Mutations in a nanobody directed at a DUF1990 domain

A glutamate on a helix, next to a strand of largely hydrophobic residues, marked the site studied here on a DUF1990 domain-containing protein from a Gemmatimonadaceae bacterium. The binder was a nanobody, numbered sequentially rather than by an antibody scheme. All structures and binding outcomes below were predicted by computer, not measured.

Target sequence: MGADPGARWEARYWRSELLIDELLPEFEFVERHAITICGLVPEVYDAIARVDFAQTRGIKILLTLRALPNRLFGSARGRSAFRLTLRDAEKFGFFIAAERPPEELVIVLQGKFWSVRPGTECVALSDLDHPVPAGCARAAWNFSVRAVNATHVVLKTETRIHCADSASRWKFRLYWLVVRPGSGLIRRMMLRTIRAQVEERAA

Starting nanobody: EVQLVESGGGLVQAGESLRLSCAASGSDYIIHVMGWYRQPPGKQREGVAAILGYTNTDYAESVKGRFAISKANAKNTVYLQMNSLRPEDTAVYYCKVLHGATWYWGQGTQVTVSS

Structure prediction before any mutation:
């Protein structure tokens, strides 16, 4: 008995509702956070791309600590003010892969997240439609916005991680036990920063 | 649905330059992932260059320093500047883009480099 046609229609429909479901449908690790914001969907969506996350001291400290083992040259934190919008995050390997304004934006990163040394062979920027390289993991990270009522929206963020093989999965699991509390804190702080910026402008 | 139109291919002599263009039409928003692939005669299609997001670029080792990829977001158009062309660069060149969650390919443009 082959695949059920009805099941294929439901899976296809579900996947096309969120870009992250289509870009990284298989994953072994996931982290989800949500916040309710007083505002309109386009206002919240626009804020995702414009907010400077470096204005939040907690986020700045955590990202600086995470980046220390992987820095190749001097600090981006020189004597000048440090900015960290989503566009600026591309210098750390993140990139916006797809968006469906004003509802969803998906960011991708690929590498050996558990490694203290920079990068390597895993960062194959042109290979998004190919399998994750051996020894590596791929993360997809979205922001999605949905109206709750006429005055409030919910902003959700989901991070999915797919590991190429059993060894990478085990290494990521150990890494995840250590970093997940900090990752969760960063995600919650990012959502609060976006909320503050939207609600402050409405005031 | 996005439609891709490549242009700029042709016959040139070794050492000369060409500039390929690929215009994406039918998109409501900026296309963030765009790239070029090529298929040499009798060989498998291979990646040449890609732009990923706003600033990240990636190049095949065989073309680094000779080829440059760029894009114009207002036009959703990606370019490949090919300098110091060699006979081994002879291939059909294809653009490839990610729009939404769907990959689109162009029909290809022939580049022939004579010695």
């Amino acid at each position: 008995m082959g695949a059920d046609p009805g099941a294929r229609w439901e899976a296809r429909y579900w996947r096309s509702e969120l870009l992250i479901d289509e870009l990284l449908p298989e994953f072994e690790f996931v982290e989800r956070h949500a916040i309710t914001i007083c505002g309109l969907v386009p206002e919240v969506y626009d804020a995702i791309a414009r907010v400077d996350f470096a204005q939040t001291r907690g986020i700045k400290i955590l990202l600086t600590l995470r980046a220390l083992p992987n820095r190749l040259f001097g600090s981006a934190r020189g004597r000048s003010a440090f900015r960290l919008t989503l566009r600026d995050a591309e210098k750390f390997g993140f990139f916006i892969a797809a968006e469906r304004p004003p509802e969803e934006l998906v960011i991708v990163l690929q590498g050996k997240f558990w490694s203290v040394r920079p990068g390597t062979e895993c960062v194959a920027l042109s290979d998004l439609d190919h399998p994750v390289p051996a020894g590596c993991a791929r993360a997809a990270w979205n922001f999605s916005v949905r109206a709750v009522n006429a005055t409030h929206v919910v902003l959700k963020t989901e991070t999915r991680i797919h590991c190429a093989d059993s060894a990478s999965r085990w290494k990521f699991r150990l890494y995840w036990l250590v970093v997940r509390p900090g990752s969760g804190l960063i995600r919650r702080m990012m959502l609060r920063t976006i909320r503050a910026q939207v609600e402050e402008r409405a005031a | 649905e996005v439609q891709l139109v490549e242009s700029g291919g042709g016959l040139v002599q070794a050492g000369e330059s060409l500039r390929l263009s690929c215009a994406a039409s039918g998109s409501d928003y900026i296309i963030h992932v765009m790239g070029w692939y090529r298929q040499p005669p009798g060989k498998q299609r291979e990646g040449v260059a890609a732009i990923l997001g706003y600033t990240n670029t990636d190049y095949a080792e065989s073309v680094k320093g000779r080829f440059a990829i760029s894009k114009a977001n207002a036009k959703n158009t990606v370019y490949l500047q090919m300098n110091s062309l060699r006979p081994e660069d002879t291939a059909v060149y294809y653009c490839k883009v990610l729009h939404g969650a769907t990959w689109y390919w162009g029909q290809g443009t022939q580049v022939t480099v004579s010695s």

In the starting model, the binder's CDR1 lay along the target strand around F95 to E99, CDR2 met the helical glutamate, E90, and CDR3 reached L23 and D129. Each variant was made from the best design so far, called the reference, and compared with it. All mutations were in the binder.

1. T55S and W103F, set against the starting design, gave better predicted binding. In CDR2, serine kept the backbone hydrogen bond to target E90 but lost threonine's additional bond. In CDR3, tryptophan had packed against target L128 and D129, whereas phenylalanine touched only L128. These reduced contacts did not explain the gain. The variant became the reference.

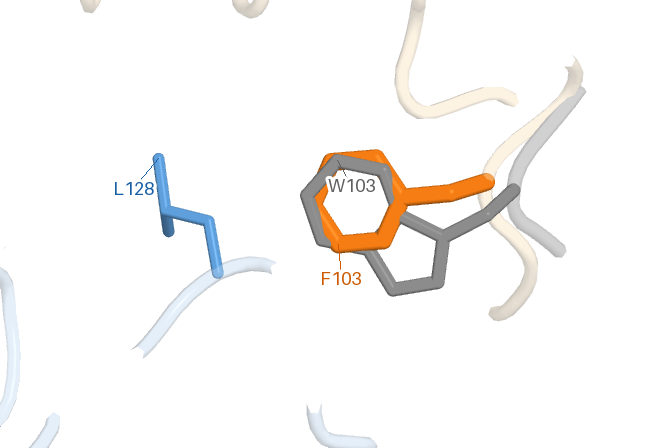
W103F beside target L128, with the earlier binder laid onto the new pose, the old side chain in gray, the new one in orange and the target in blue. In every panel, a dashed line is a polar contact in that particular model; the discussion ignores those that don't recur across predictions.

2. In the computational screen, V33D with A101S was predicted to weaken binding greatly, and no reliable pose emerged. V33 in CDR1 had rested on target F95 and A97, while A101 in CDR3 had shared a backbone hydrogen bond with target E22. Burying aspartate against a nonpolar patch was probably costly, although the serine could have contributed. The reference stood.

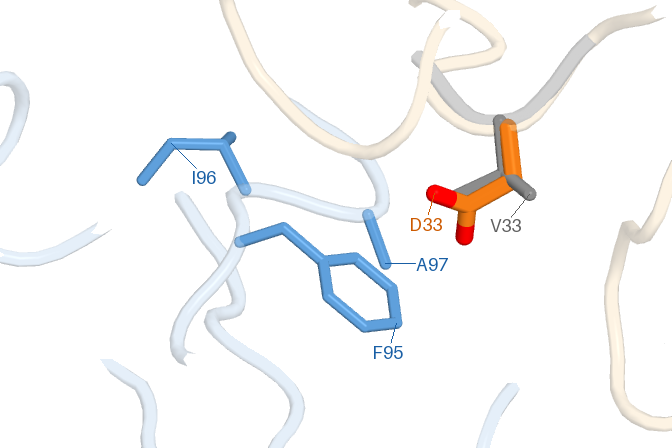
V33D laid onto the earlier pose, near target F95, I96 and A97.

3. The model suggested that D28R, S55R and A101D left affinity far lower than before, and it could not place the binder with confidence. D28 in CDR1 had formed a salt bridge with target R100, which arginine would be expected to repel. Likewise, aspartate at 101 would sit near the target's acidic E22, and arginine might crowd the contact between position 55 and target E90. None was kept.

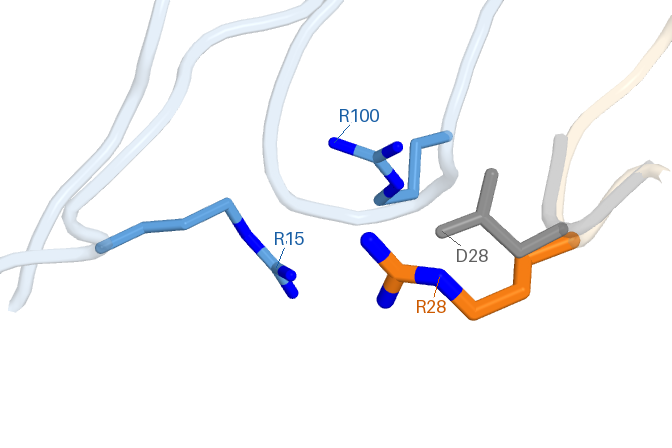
D28R laid onto the earlier pose, near target R15 and R100.

4. Following D28E, Y29P and V33P, all in CDR1, the binder was predicted to bind much more weakly. Glutamate did not preserve the salt bridge to target R100. Y29 had packed on target L19, A98 and R100, but in a shifted pose its replacement only grazed L125. P33 moved from target F95 and A97 to W9, and binder Y54 lost its packing on target E90. The prolines may have distorted the loop. The reference was retained.

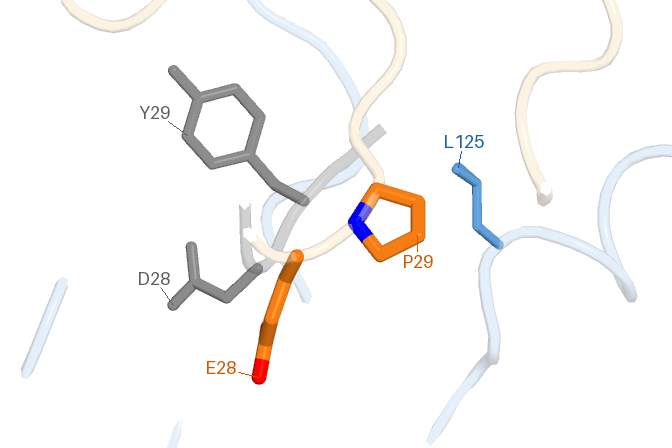
Y29P and D28E with target L125, the earlier binder laid onto the new pose.

5. D28G and S55T, compared with the reference, improved predicted binding. Glycine traded the salt bridge with target R100 for a backbone hydrogen bond, and the restored threonine regained its additional bond to target E90. Binder N56 bonded to the backbone of E90, while binder Y54 moved its packing from E90 to target E99 and hydrogen-bonded there. This richer CDR2 network may have explained the gain, but neither mutation was tested alone. Both were carried forward.

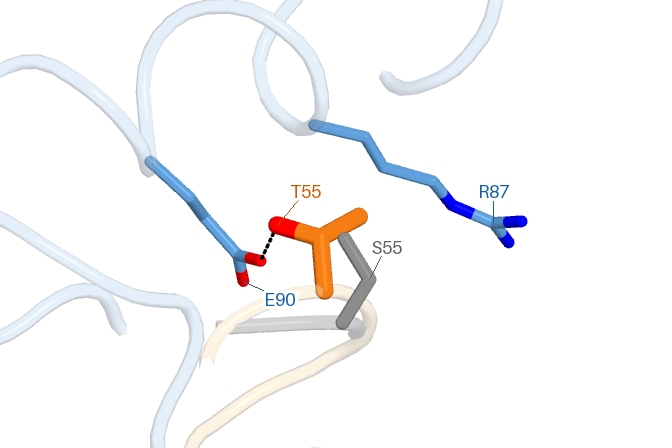
S55T beside target R87 and E90.

6. When screened computationally, I30H, L52M and T55Y were predicted to weaken binding severely, leaving the pose uncertain. I30 in CDR1 had paired its backbone with target E99 and packed on E99 and P101. In CDR2, L52 had covered target F95 and L125, and T55 had bonded to E90. A bulky tyrosine probably could not reproduce threonine's short reach, but any of the changes might have been responsible. All were discarded.

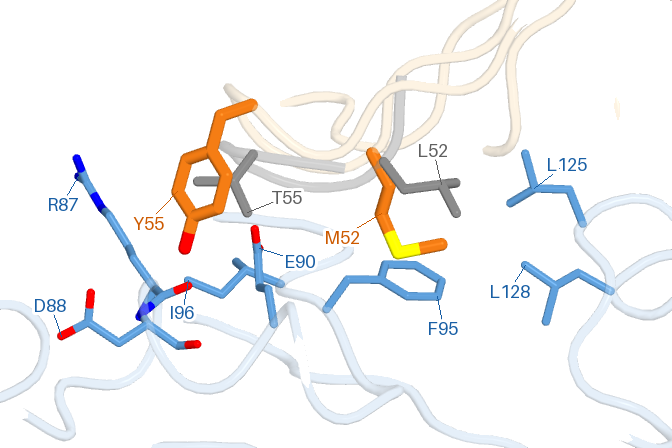
L52M and T55Y laid onto the earlier pose, among target R87, E90, F95, I96, L125 and L128.

7. According to the model, I31L with N56L left affinity much lower, with no dependable pose. I31 in CDR1 had only brushed target A97, whereas N56 had packed on target E90 and bonded to its backbone. Leucine at 56 could not supply that side-chain bond, while different branching at 31 might have disturbed the loop's own packing. The contacts could not distinguish these possibilities, and the reference was unchanged.

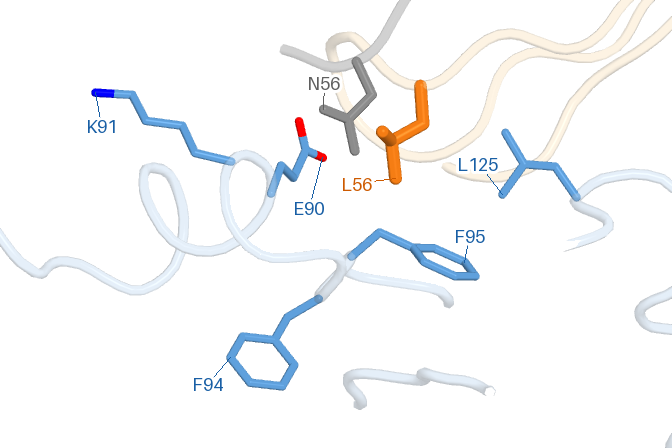
N56L near target E90, K91, F94, F95 and L125.

8. After H32F and Y54N, the binder was expected to bind far more weakly, and its position was unresolved. H32 in CDR1 had lain along target I96 to E99, pairing backbones with A97 and hydrogen-bonding to E99. Y54 had packed on target R87, I96 and E99 and bonded to E90 and E99. Phenylalanine lacked histidine's polar atoms and asparagine lacked tyrosine's reach, so both side-chain bonds to E99 were probably forfeited. Neither mutation was kept.

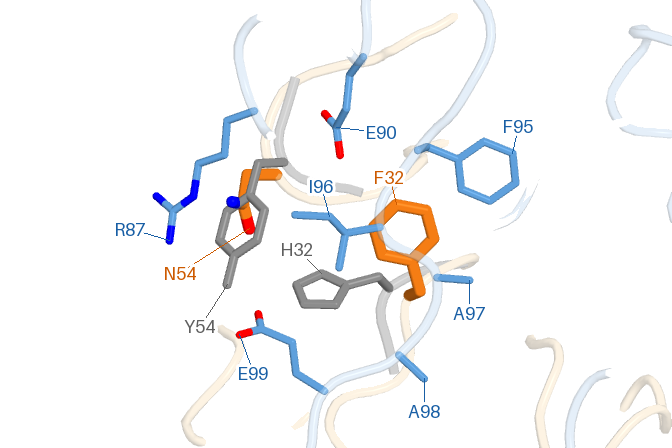
H32F and Y54N laid onto the earlier pose, beside target R87, E90 and F95 to E99.

9. Y29L, Y54F and G100L, relative to the reference, gave far worse predicted binding and no trustworthy pose. Leucine removed the ring that Y29 had set against target L19, A98 and R100, and phenylalanine removed the Y54 hydroxyl, the likely partner of target E99. G100 in CDR3 had lightly touched target E22 and L23, where a larger residue might not fit. The effects could not be separated, and the reference remained.

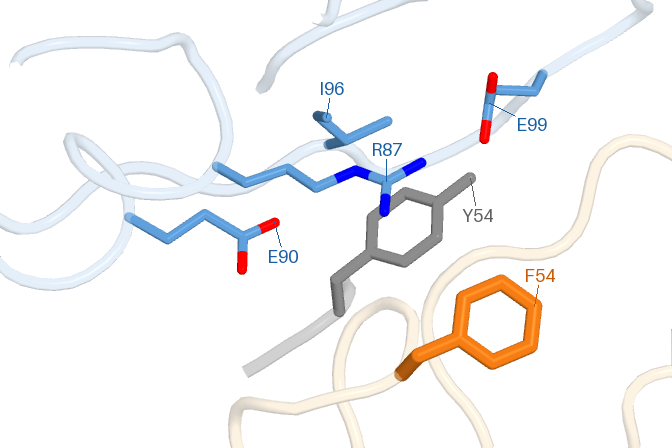
Y54F laid onto the earlier pose, near target R87, E90, I96 and E99.

10. In the screen, Y54W, T55S and K96H were predicted to weaken binding sharply. Tryptophan preserved tyrosine's contacts and added packing on target A49 and L86, and serine kept the bonds to target E90. However, histidine in CDR3 lost the salt bridge from K96 to target D129, and binder N56 lost its hold on E90. Those losses, or strain from the larger ring, may have outweighed the added packing. The variant was dropped.

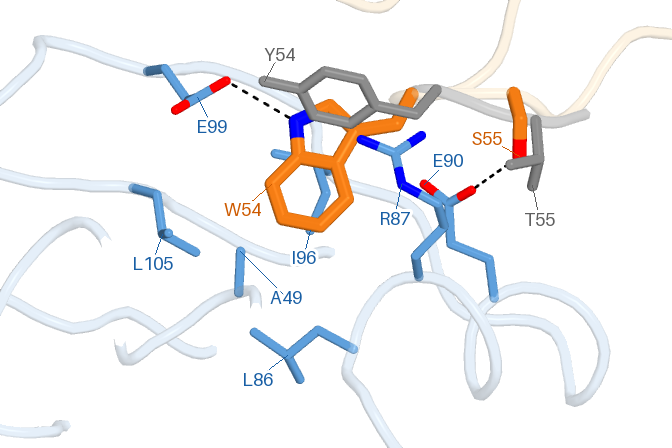
Y54W and T55S among target A49, L86, R87, E90, I96, E99 and L105.

11. The model suggested that G28D, N56L and D58R left affinity higher than before. The restored aspartate replaced a backbone bond to target R100 with salt bridges to R15 and R100. In CDR2, D58 had merely skimmed target L125, whereas arginine reached the backbone of V123 and hydrogen-bonded to it. The new bonds plausibly offset losses, since L56 kept only slight contact with target E90 and binder H32 stopped packing on target E99. Leucine at 56 was thus tolerated here, casting suspicion on I31L in variant 7. This variant became the reference.

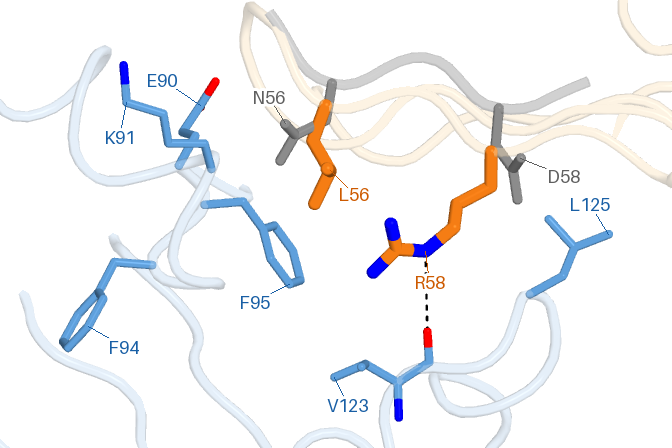
N56L and D58R near target E90, K91, F94, F95, V123 and L125.

12. With R58W and F103E, the binder was predicted to bind much more weakly. The pose shifted, and tryptophan found no stable contact to replace arginine's bond to target V123. F103 had packed on target L128 and D129, but glutamate brought a negative charge close to D129. Repulsion and the lost bond were both plausible causes. The reference stood.

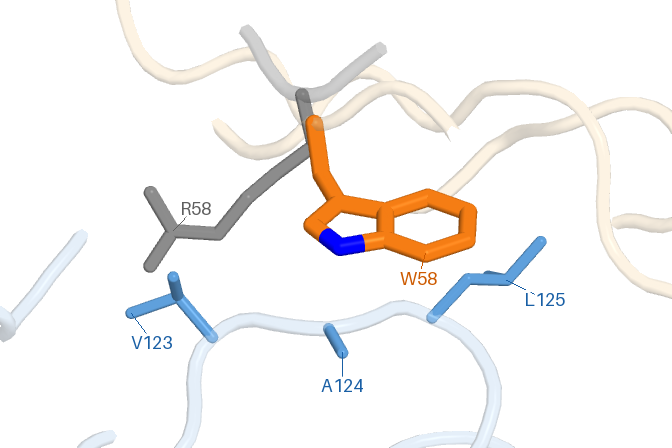
R58W beside target V123, A124 and L125.

13. D28G, I30V and H32D, judged against the reference, gave far worse predicted binding, without a convincing pose. Glycine removed the charge that paired with target R15 and R100, and valine shortened the side chain resting on target E99 and P101. Aspartate replaced histidine's hydrogen bond to target E99 with a likely repulsion. Because glycine at 28 had been tolerated in variant 5, the other mutations were the stronger suspects. None was retained.

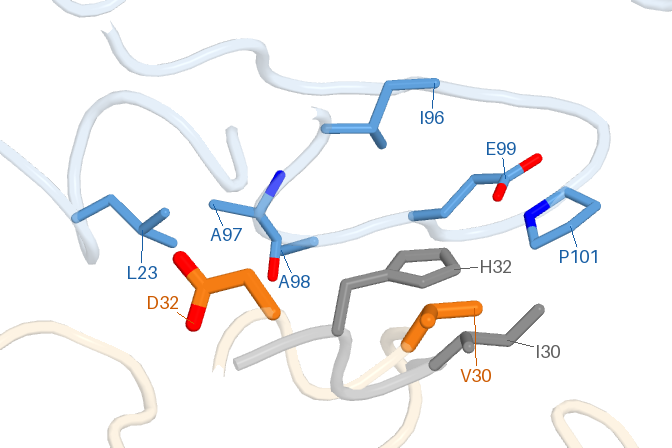
H32D and I30V laid onto the earlier pose, near target L23, I96 to E99 and P101.

14. Computational screening predicted that Y29F, K96T and L98F would weaken binding greatly, and gave no secure pose. Phenylalanine kept the ring at 29, which had packed on target L19, A98 and R100, but lacked the hydroxyl. Threonine could not form the salt bridge from K96 to target D129, echoing variant 10. L98 in CDR3 had made no consistent target contact, so the effect of enlarging it was unclear. The reference was kept.

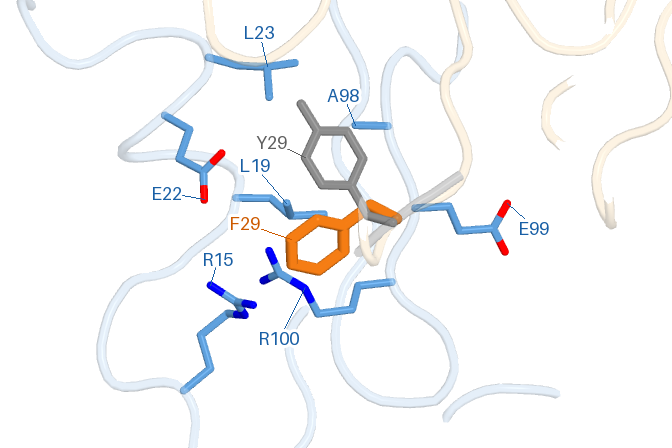
Y29F laid onto the earlier pose, among target R15, L19, E22, L23 and A98 to R100.

15. The model indicated that Y29D with I30V left affinity far lower, with the binder's placement in doubt. Aspartate put a small, charged group where tyrosine had covered target L19, A98 and R100, and valine offered less surface to target E99 and P101. Thinner packing along the strand was a reasonable explanation, though neither mutation was isolated. Both were rejected.

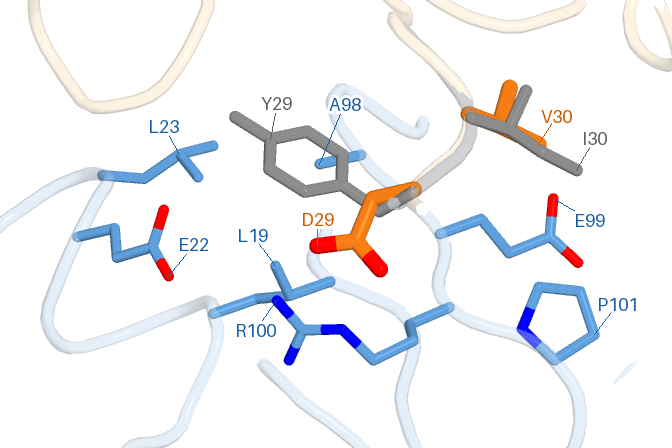
Y29D and I30V laid onto the earlier pose, near target L19, E22, L23 and A98 to P101.

Variant 11 was the best design overall. It had a confidently modelled interface and far better predicted binding than the starting nanobody, from which it differed by N56L, D58R and W103F.

Final nanobody: EVQLVESGGGLVQAGESLRLSCAASGSDYIIHVMGWYRQPPGKQREGVAAILGYTLTRYAESVKGRFAISKANAKNTVYLQMNSLRPEDTAVYYCKVLHGATFYWGQGTQVTVSS

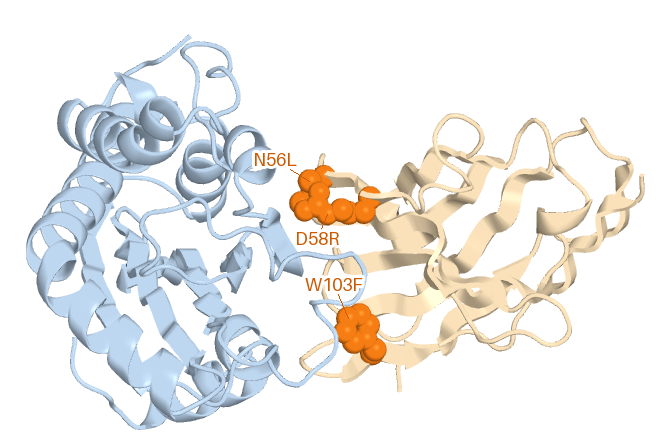
The final complex, with the target in pale blue, the binder in pale orange and side chains that differ from the start as orange spheres.

The predictions favored a binder that followed the target's F95 to R100 strand, pairing backbones through binder I30, H32 and G53 and packing through Y29, I30, V33 and L52. Target E99 suited polar rings at binder positions 32 and 54, and target E90 suited a small hydroxyl-bearing residue at 55. Around this core, the preferred design placed aspartate at 28 against target R15 and R100, lysine at 96 against D129, arginine at 58 toward the backbone of V123, and phenylalanine at 103 on L128.

The predictions argued against prolines in CDR1, charge on the F95 and A97 patch, bulk at binder position 55, loss of the binder's K96, and like charges near target E22, E99, R100 or D129. Because every variant combined mutations, these preferences remained inferences rather than effects established for single residues.